# Editing a minibinder against a bacterial NifU domain

A phenylalanine, projecting from a helix near an aspartate, marked the binding site on the target, a bacterial NIF system FeS cluster assembly NifU C-terminal domain-containing protein. All structures and effects on binding described here came from computation, not experiment.

Target sequence: MEEQSEQVQEVLSKLRPFLLRDGGDVELVDVEDGIVRLRLMGACGNCPSSTITLKAGIERALMAEVPGVTEIEQVF

Starting binder, 82 residues: PRNFFENMTEEDFEEIADRAVEIFKESGSKEEGFFRLLDFFTEVFGSPVVALQFVLIFRANPDNLRRAREDALELARALARQ

In silico complex, binder last:
Amino acid sequence: MEEQSEQVQEVLSKLRPFLLRDGGDVELVDVEDGIVRLRLMGACGNCPSSTITLKAGIERALMAEVPGVTEIEQVF
Amino acid sequence: PRNFFENMTEEDFEEIADRAVEIFKESGSKEEGFFRLLDFFTEVFGSPVVALQFVLIFRANPDNLRRAREDALELARALARQ
């Protein structure tokens, strides 16, 4: 179903300008079984501690806004 | 039009920004600071999306909290205009 993927993209679009300020970016890879797979790019994708807080924040945002999302998974 | 910034004054925004700077300074690490800010901004604004936007402002200027504070105030003002 495309609707969930579109809802995820809408949330990511609200975050992307701020990720660019932080020296990073994000790309949606897919949404399957409540798992949103994302590629974190730039400086945000290269530092494990920096990635942990970013992943937690994105997960909270998606779970609040997109029905059915239960976790996110980083793809490299 | 109503949003949750509608009843907040400029002084309220400054207090929130000052408190965020204090939270970050009091943290034992940058990672701890960012998690505490995420919780703080979620409580203040009631939106995890908005909260993360504010956290990312601080992440972009981790060693220049004066700039982070000013950028946070600019975001708060922009959100109040919506």

The binder's third helix laid Gln53, Leu56 and Ile57 against that phenylalanine, target Phe18, while its second helix ran along the target from Ser49 to Arg60. Each candidate was made from the best design so far, the template, and compared with it. Below, edited residues are always the binder's, and the residues they touch are the target's.

1. The first candidate had aspartate in place of Glu31, methionine in place of Phe34 and glutamate in place of Pro48. The originals touched target Ser49, Thr53, and Arg60 with Ala64, respectively. When these edits were introduced, the predicted complex was about as tight, and the template stayed. Glu48 gained a salt bridge to target Arg60, perhaps offset by binder Ala60 losing its backbone hydrogen bond to Asp22.

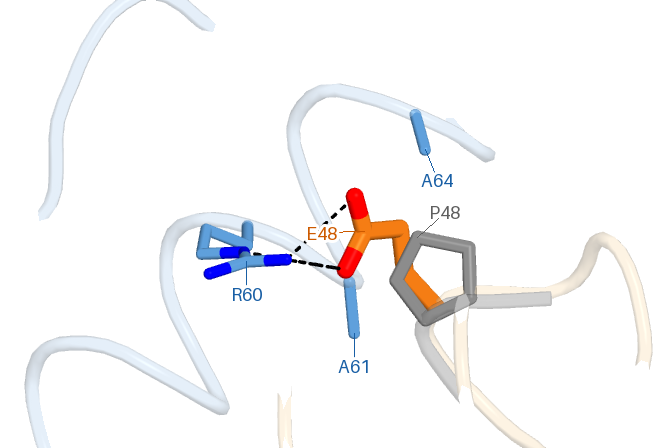
Glutamate (orange) in place of Pro48 (gray), with target Arg60, Ala61 and Ala64 (blue). These views use one predicted model apiece and draw its polar contacts as dashes; the text goes by what most predictions agree on, which may be fewer bonds.

2. Aspartate went in place of Glu31, methionine in place of Phe35 and histidine in place of Leu75. Glu31 had touched target Ser49; Phe35, Ile52, Thr53 and Ala56; and Leu75, Phe18. With these edits made, the binder was predicted to bind better, and it became the template. Asp31 hydrogen-bonded to Ser49, Met35 covered Thr53 and Ala56, and His75 stayed on Phe18. The new bond may have helped, though no edit was isolated.

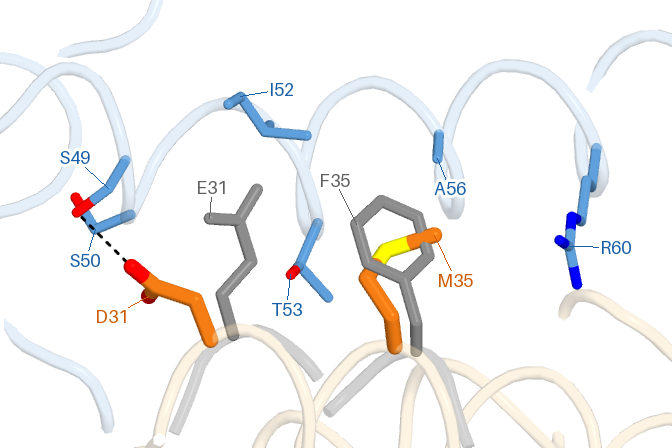
Methionine in place of Phe35 and aspartate in place of Glu31, near target Ser49, Thr53 and Ala56.

3. Next came arginine in place of Glu11, tyrosine in place of Phe34 and histidine in place of Phe54. Only Phe34 had a steady partner, target Thr53. Given these edits, the model expected improved binding, and all three were carried forward. Tyr34 still lay on Thr53, and binder Met35 now reached Ile52. Subtly better packing was plausible, but the contacts explained little.

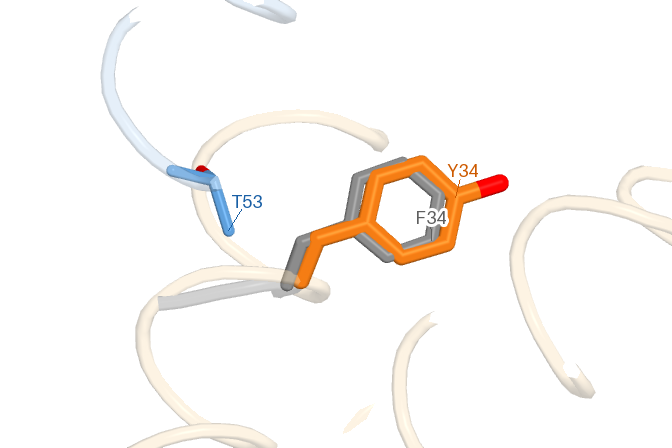
Tyrosine in place of Phe34, beside target Thr53.

4. This candidate put glutamate in place of Asp31, methionine in place of Tyr34 and threonine in place of His75, which had met target Ser49, Thr53 and Phe18, respectively. When they were introduced, the modelled complex was weaker. Glu31 hydrogen-bonded to Thr53 instead of Ser49, while the others kept their partners. Giving up two rings may have thinned the packing.

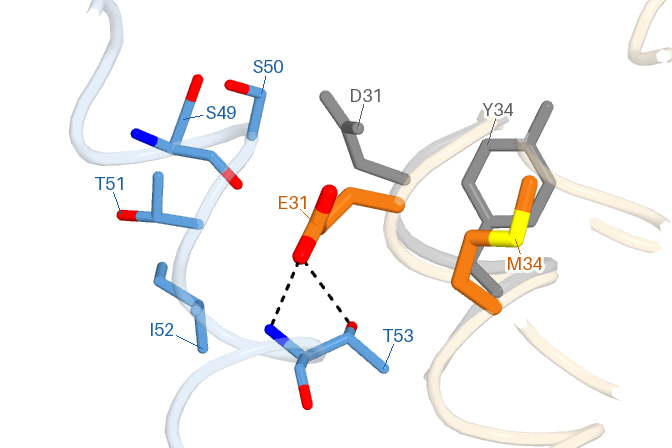
Glutamate in place of Asp31 and methionine in place of Tyr34, along target Ser49 to Thr53.

5. Asparagine went in place of Gln53, arginine in place of Leu56 and alanine in place of Ile57. All three originals had rested on target Phe18, and Gln53 also hydrogen-bonded to the Lys14 backbone. So edited, the binder was predicted to bind far worse. It could not be placed reliably, probably because the largely nonpolar cover over Phe18 had been dismantled.

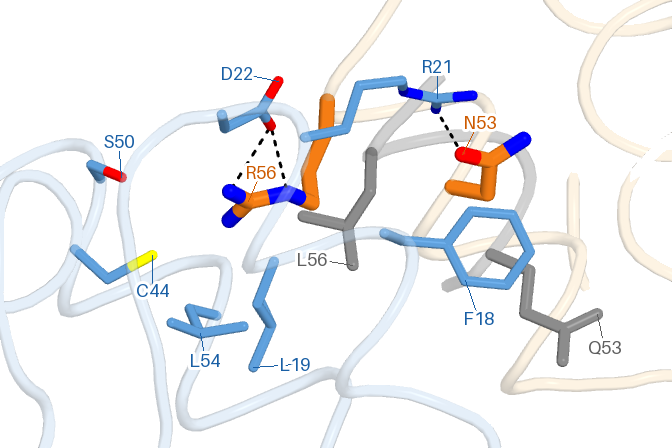
Arginine in place of Leu56 and asparagine in place of Gln53, near target Phe18, Leu19 and Asp22.

6. The edits were tyrosine in place of Asp39, serine in place of Gln53 and threonine in place of Arg59. Asp39 and Arg59 had formed salt bridges with target Arg60 and Asp22, while Gln53 met Lys14 and Phe18. Given these edits, the model expected greatly diminished binding. No dependable arrangement emerged, plausibly because neither salt bridge could form.

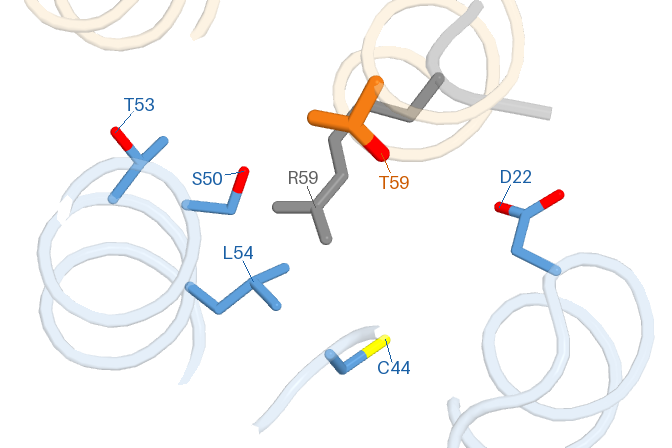
Threonine in place of Arg59, near target Asp22 and Ser50.

7. Glutamine went in place of Met35, asparagine in place of Asp39 and lysine in place of Arg59. Met35 had covered target Ile52, Thr53 and Ala56, Asp39 had paired with Arg60, and Arg59 had held Asp22 and the Ser50 backbone. When these were introduced, the predicted complex was much weaker. Gln35 and Asn39 hydrogen-bonded to Thr53 and Arg60, and Lys59 kept the salt bridge but missed Ser50. Apparently these bonds could not replace the lost packing, charge and guanidinium reach.

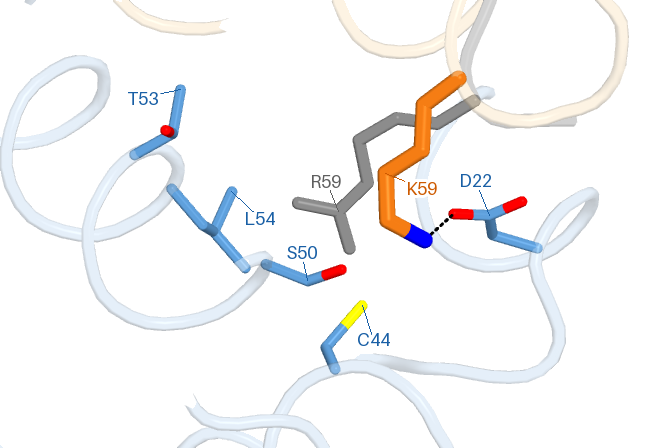
Lysine in place of Arg59, near target Asp22 and Ser50.

8. This candidate carried tyrosine in place of Asp39, glutamine in place of Pro48 and tyrosine in place of Ala60. The first two originals had contacted target Arg60, and the third Arg21. With these edits made, the binder was expected to bind far worse. Tyr39 lay against Arg60, Gln48 hydrogen-bonded to it, and Tyr60 touched Arg21 and Asp22. Losing the Asp39 salt bridge and some nearby packing may have outweighed the gains.

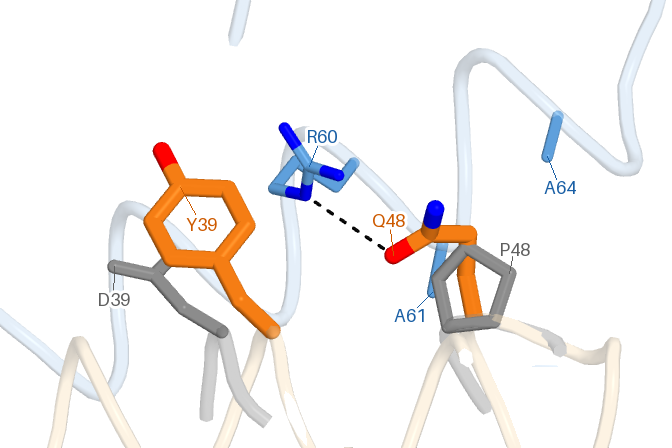
Glutamine in place of Pro48 and tyrosine in place of Asp39, with target Arg60, Ala61 and Ala64.

9. Phenylalanine went in place of Leu38, arginine in place of Leu56 and glutamine in place of Arg59. Leu38 had lain on target Ala56, Gly57 and Arg60, Leu56 on Phe18, Leu19 and Asp22, and Arg59 on Asp22. Given these edits, expected binding was sharply diminished. Arg56 took over the Asp22 salt bridge, while Gln59 only grazed the target. Relocating the charge seemed a poor substitute.

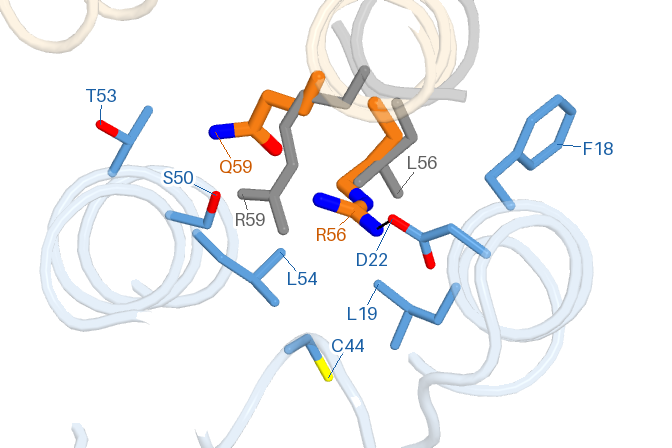
Arginine in place of Leu56 and glutamine in place of Arg59, near target Phe18, Asp22 and Ser50.

10. Next were methionine in place of Leu52, lysine in place of Leu56 and serine in place of Ala60. Leu52 had nestled among target Leu15, Leu54, Gly57 and Ile58, with Leu56 on Phe18 and Ala60 on Arg21. When these were introduced, the computed complex was far weaker. Its geometry was uncertain, but a charge in this hydrophobic patch was a likely cost.

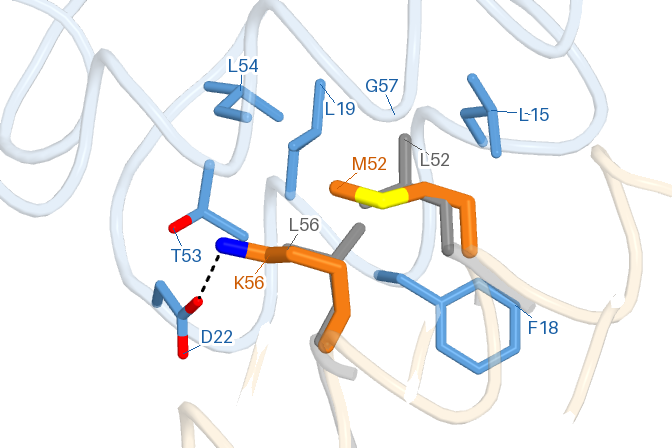
Lysine in place of Leu56 and methionine in place of Leu52, near target Leu15, Phe18 and Leu54.

11. Valine went in place of Asp31, phenylalanine in place of Leu38 and arginine in place of Leu56, whose partners had included target Ser49, Gly57 and Phe18, respectively. With these edits, the binder was predicted to bind much worse. The model found no convincing placement. Valine's side chain could not hydrogen-bond, and added bulk and charge may have disturbed the packing.

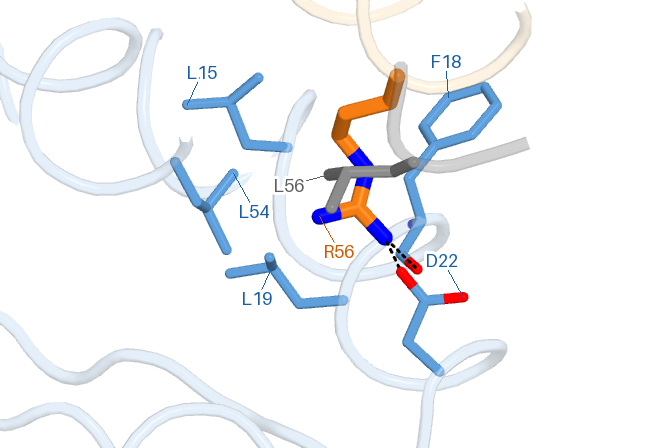
Arginine in place of Leu56, near target Phe18, Leu19 and Asp22.

12. This candidate had tyrosine in place of Met35, glutamate in place of Leu38 and aspartate in place of Leu56. The first two originals had shared target Ala56, and the third had covered Phe18. Given these edits, the model expected severely diminished binding. The contacts were unresolved, though carboxylates probably suited neither nonpolar patch, especially beside target Asp22.

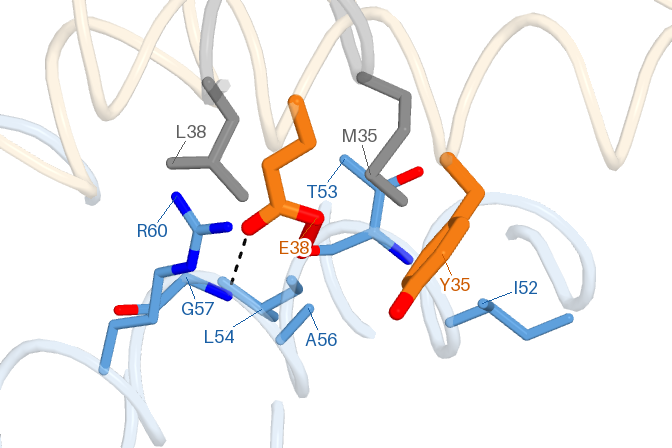
Glutamate in place of Leu38 and tyrosine in place of Met35, near target Thr53, Ala56 and Gly57.

13. Asparagine went in place of Asp31, alanine in place of Leu38 and valine in place of Arg59, whose partners had included target Ser49, Gly57 and Asp22, respectively. When these were introduced, the predicted complex was much looser. Asn31 touched Ser49 without a hydrogen bond, and Ala38 and Val59 scarcely reached the target, suggesting both were too short.

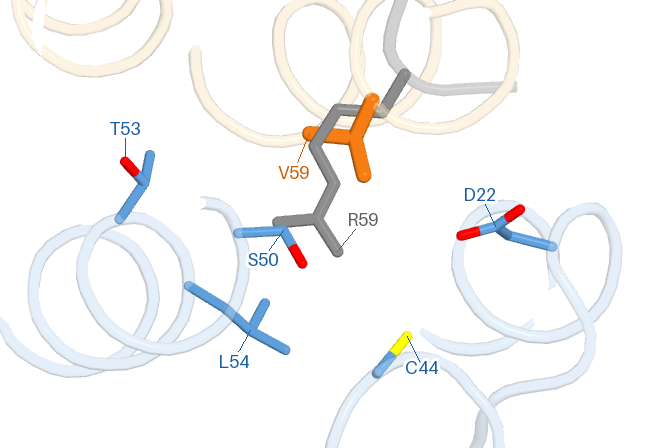
Valine in place of Arg59, near target Asp22 and Ser50.

14. The edits were valine in place of Phe5, glutamate in place of Asp31 and alanine in place of Val44. Only Asp31 had a steady partner, target Ser49. With these made, the binder was predicted to bind better, and it became the template. Glu31 hydrogen-bonded to the Thr53 side chain and the Ser50 and Thr53 backbones. That may have helped, but Glu31 also appeared in candidate 4, so the two edits outside the interface could have mattered too.

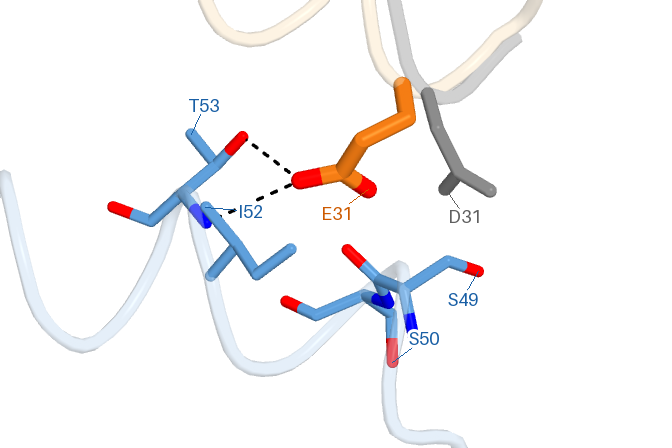
Glutamate in place of Asp31, near target Ser49, Ser50 and Thr53.

15. Proline went in place of Asp39, and alanine in place of both Leu52 and Arg59. The charged residues had paired with target Arg60 and Asp22, while Leu52 sat between Leu15 and Ile58. Given these edits, the model expected greatly reduced binding. Both salt bridges vanished and Ala52 touched only Gly57, probably leaving a cavity. Proline may also have strained the helix.

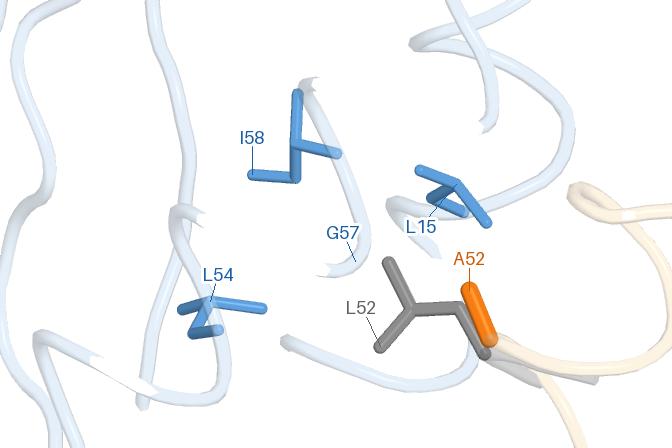
Alanine in place of Leu52, among target Leu15, Leu54, Gly57 and Ile58.

16. Three starting residues returned: phenylalanine in place of both Tyr34 and Met35, which had shared target Thr53, and leucine in place of His75, which had touched Phe18. When they were introduced, the modelled complex was weaker. Phe35 missed Ile52, and binder Leu38 slipped off target Ala56 and Gly57, hinting that the stiffer side chain at 35 held the helices apart.

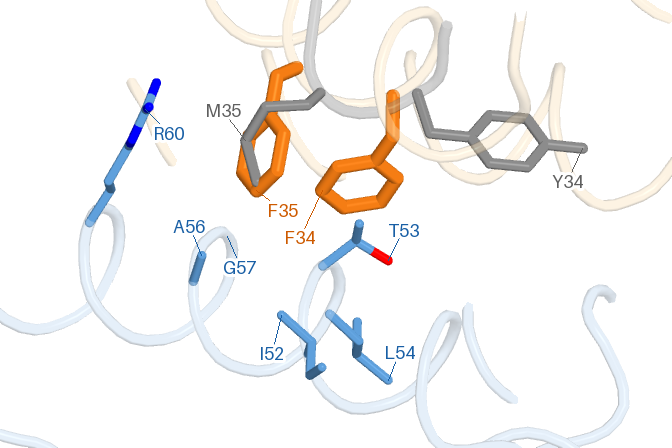
Phenylalanine in place of both Met35 and Tyr34, near target Ile52, Thr53 and Ala56.

17. Glutamine went in place of Tyr34, methionine in place of Leu52 and proline in place of Arg59, whose partners had included target Thr53, Ile58 and Asp22, respectively. So edited, the binder was expected to bind far worse. Gln34 hydrogen-bonded to Thr53, but Met52 missed Ile58 and Pro59 merely brushed Asp22. Losing the arginine was again a likely cause.

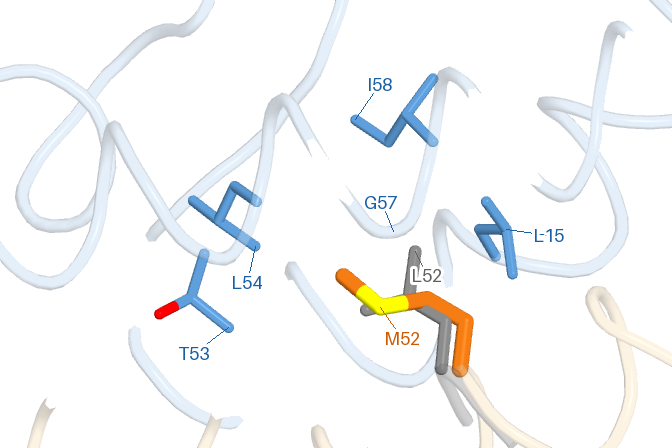
Methionine in place of Leu52, near target Leu15, Leu54 and Ile58.

18. This candidate put phenylalanine in place of Leu38, arginine in place of Gln53 and glutamine in place of Leu56. Leu38 had covered target Gly57, and the other two Phe18. Given these edits, predicted binding was much diminished. No trustworthy structure resulted; arginine near target Lys14 and a polar amide over Phe18 may both have been unfavorable.

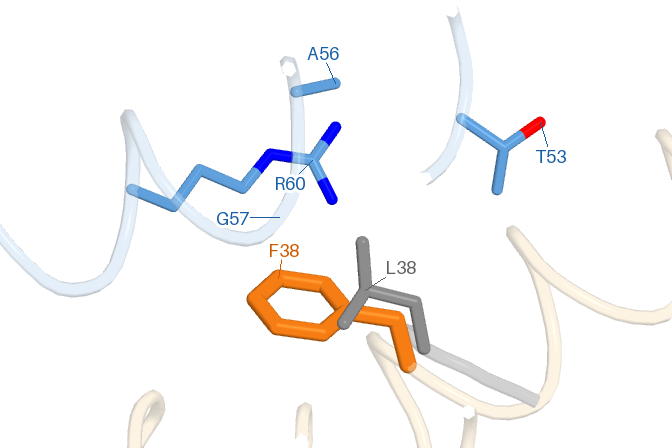
Phenylalanine in place of Leu38, near target Ala56, Gly57 and Arg60.

19. Alanine went in place of Asp39, valine in place of Leu56 and leucine in place of His75. Asp39 had paired with target Arg60, and the others had touched Phe18. When these were introduced, the computed complex was far weaker. Val56 and Leu75 kept the same partners, but Ala39 had none. The missing salt bridge and valine's shorter reach could both have contributed.

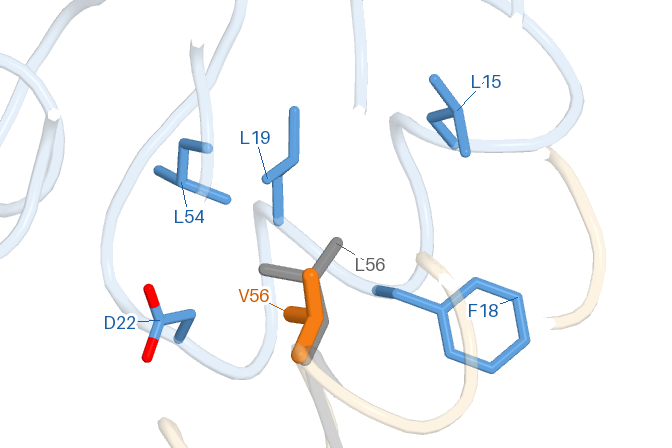
Valine in place of Leu56, near target Phe18, Leu19 and Asp22.

The best design was candidate 14, predicted to bind far better than the start. It carried Val5, Arg11, Tyr34, Met35, Ala44, His54 and His75, with position 31 back at its original glutamate.

Final sequence: PRNFVENMTERDFEEIADRAVEIFKESGSKEEGYMRLLDFFTEAFGSPVVALQHVLIFRANPDNLRRAREDALEHARALARQ

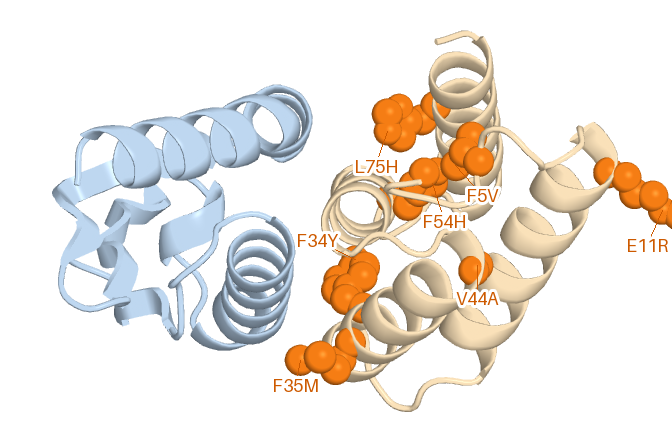
The final complex, with the target pale blue, the binder pale orange and side chains that differ from the start as orange spheres.

The predictions favored a binder with a leucine center: Leu56 on target Phe18 and Leu19, Leu52 among Leu15, Leu54 and Ile58, and Leu38 over Gly57. Around it they favored polar anchors, with binder Arg59 holding target Asp22 and the Ser50 backbone, Asp39 pairing with Arg60, and Gln53 reaching the Lys14 backbone. At the binder's rim, the preferred combination was an acidic residue at 31, tyrosine at 34 and flexible methionine at 35 around target Thr53, with histidine at 75 beside Phe18.

Because edits came in threes, each preference remained an inference. Still, every candidate that replaced binder Leu38, Asp39, Leu52, Gln53, Leu56 or Arg59 was predicted to bind far worse. The things to avoid were charged, polar or resized side chains in the leucine center, and the loss of either anchoring salt bridge.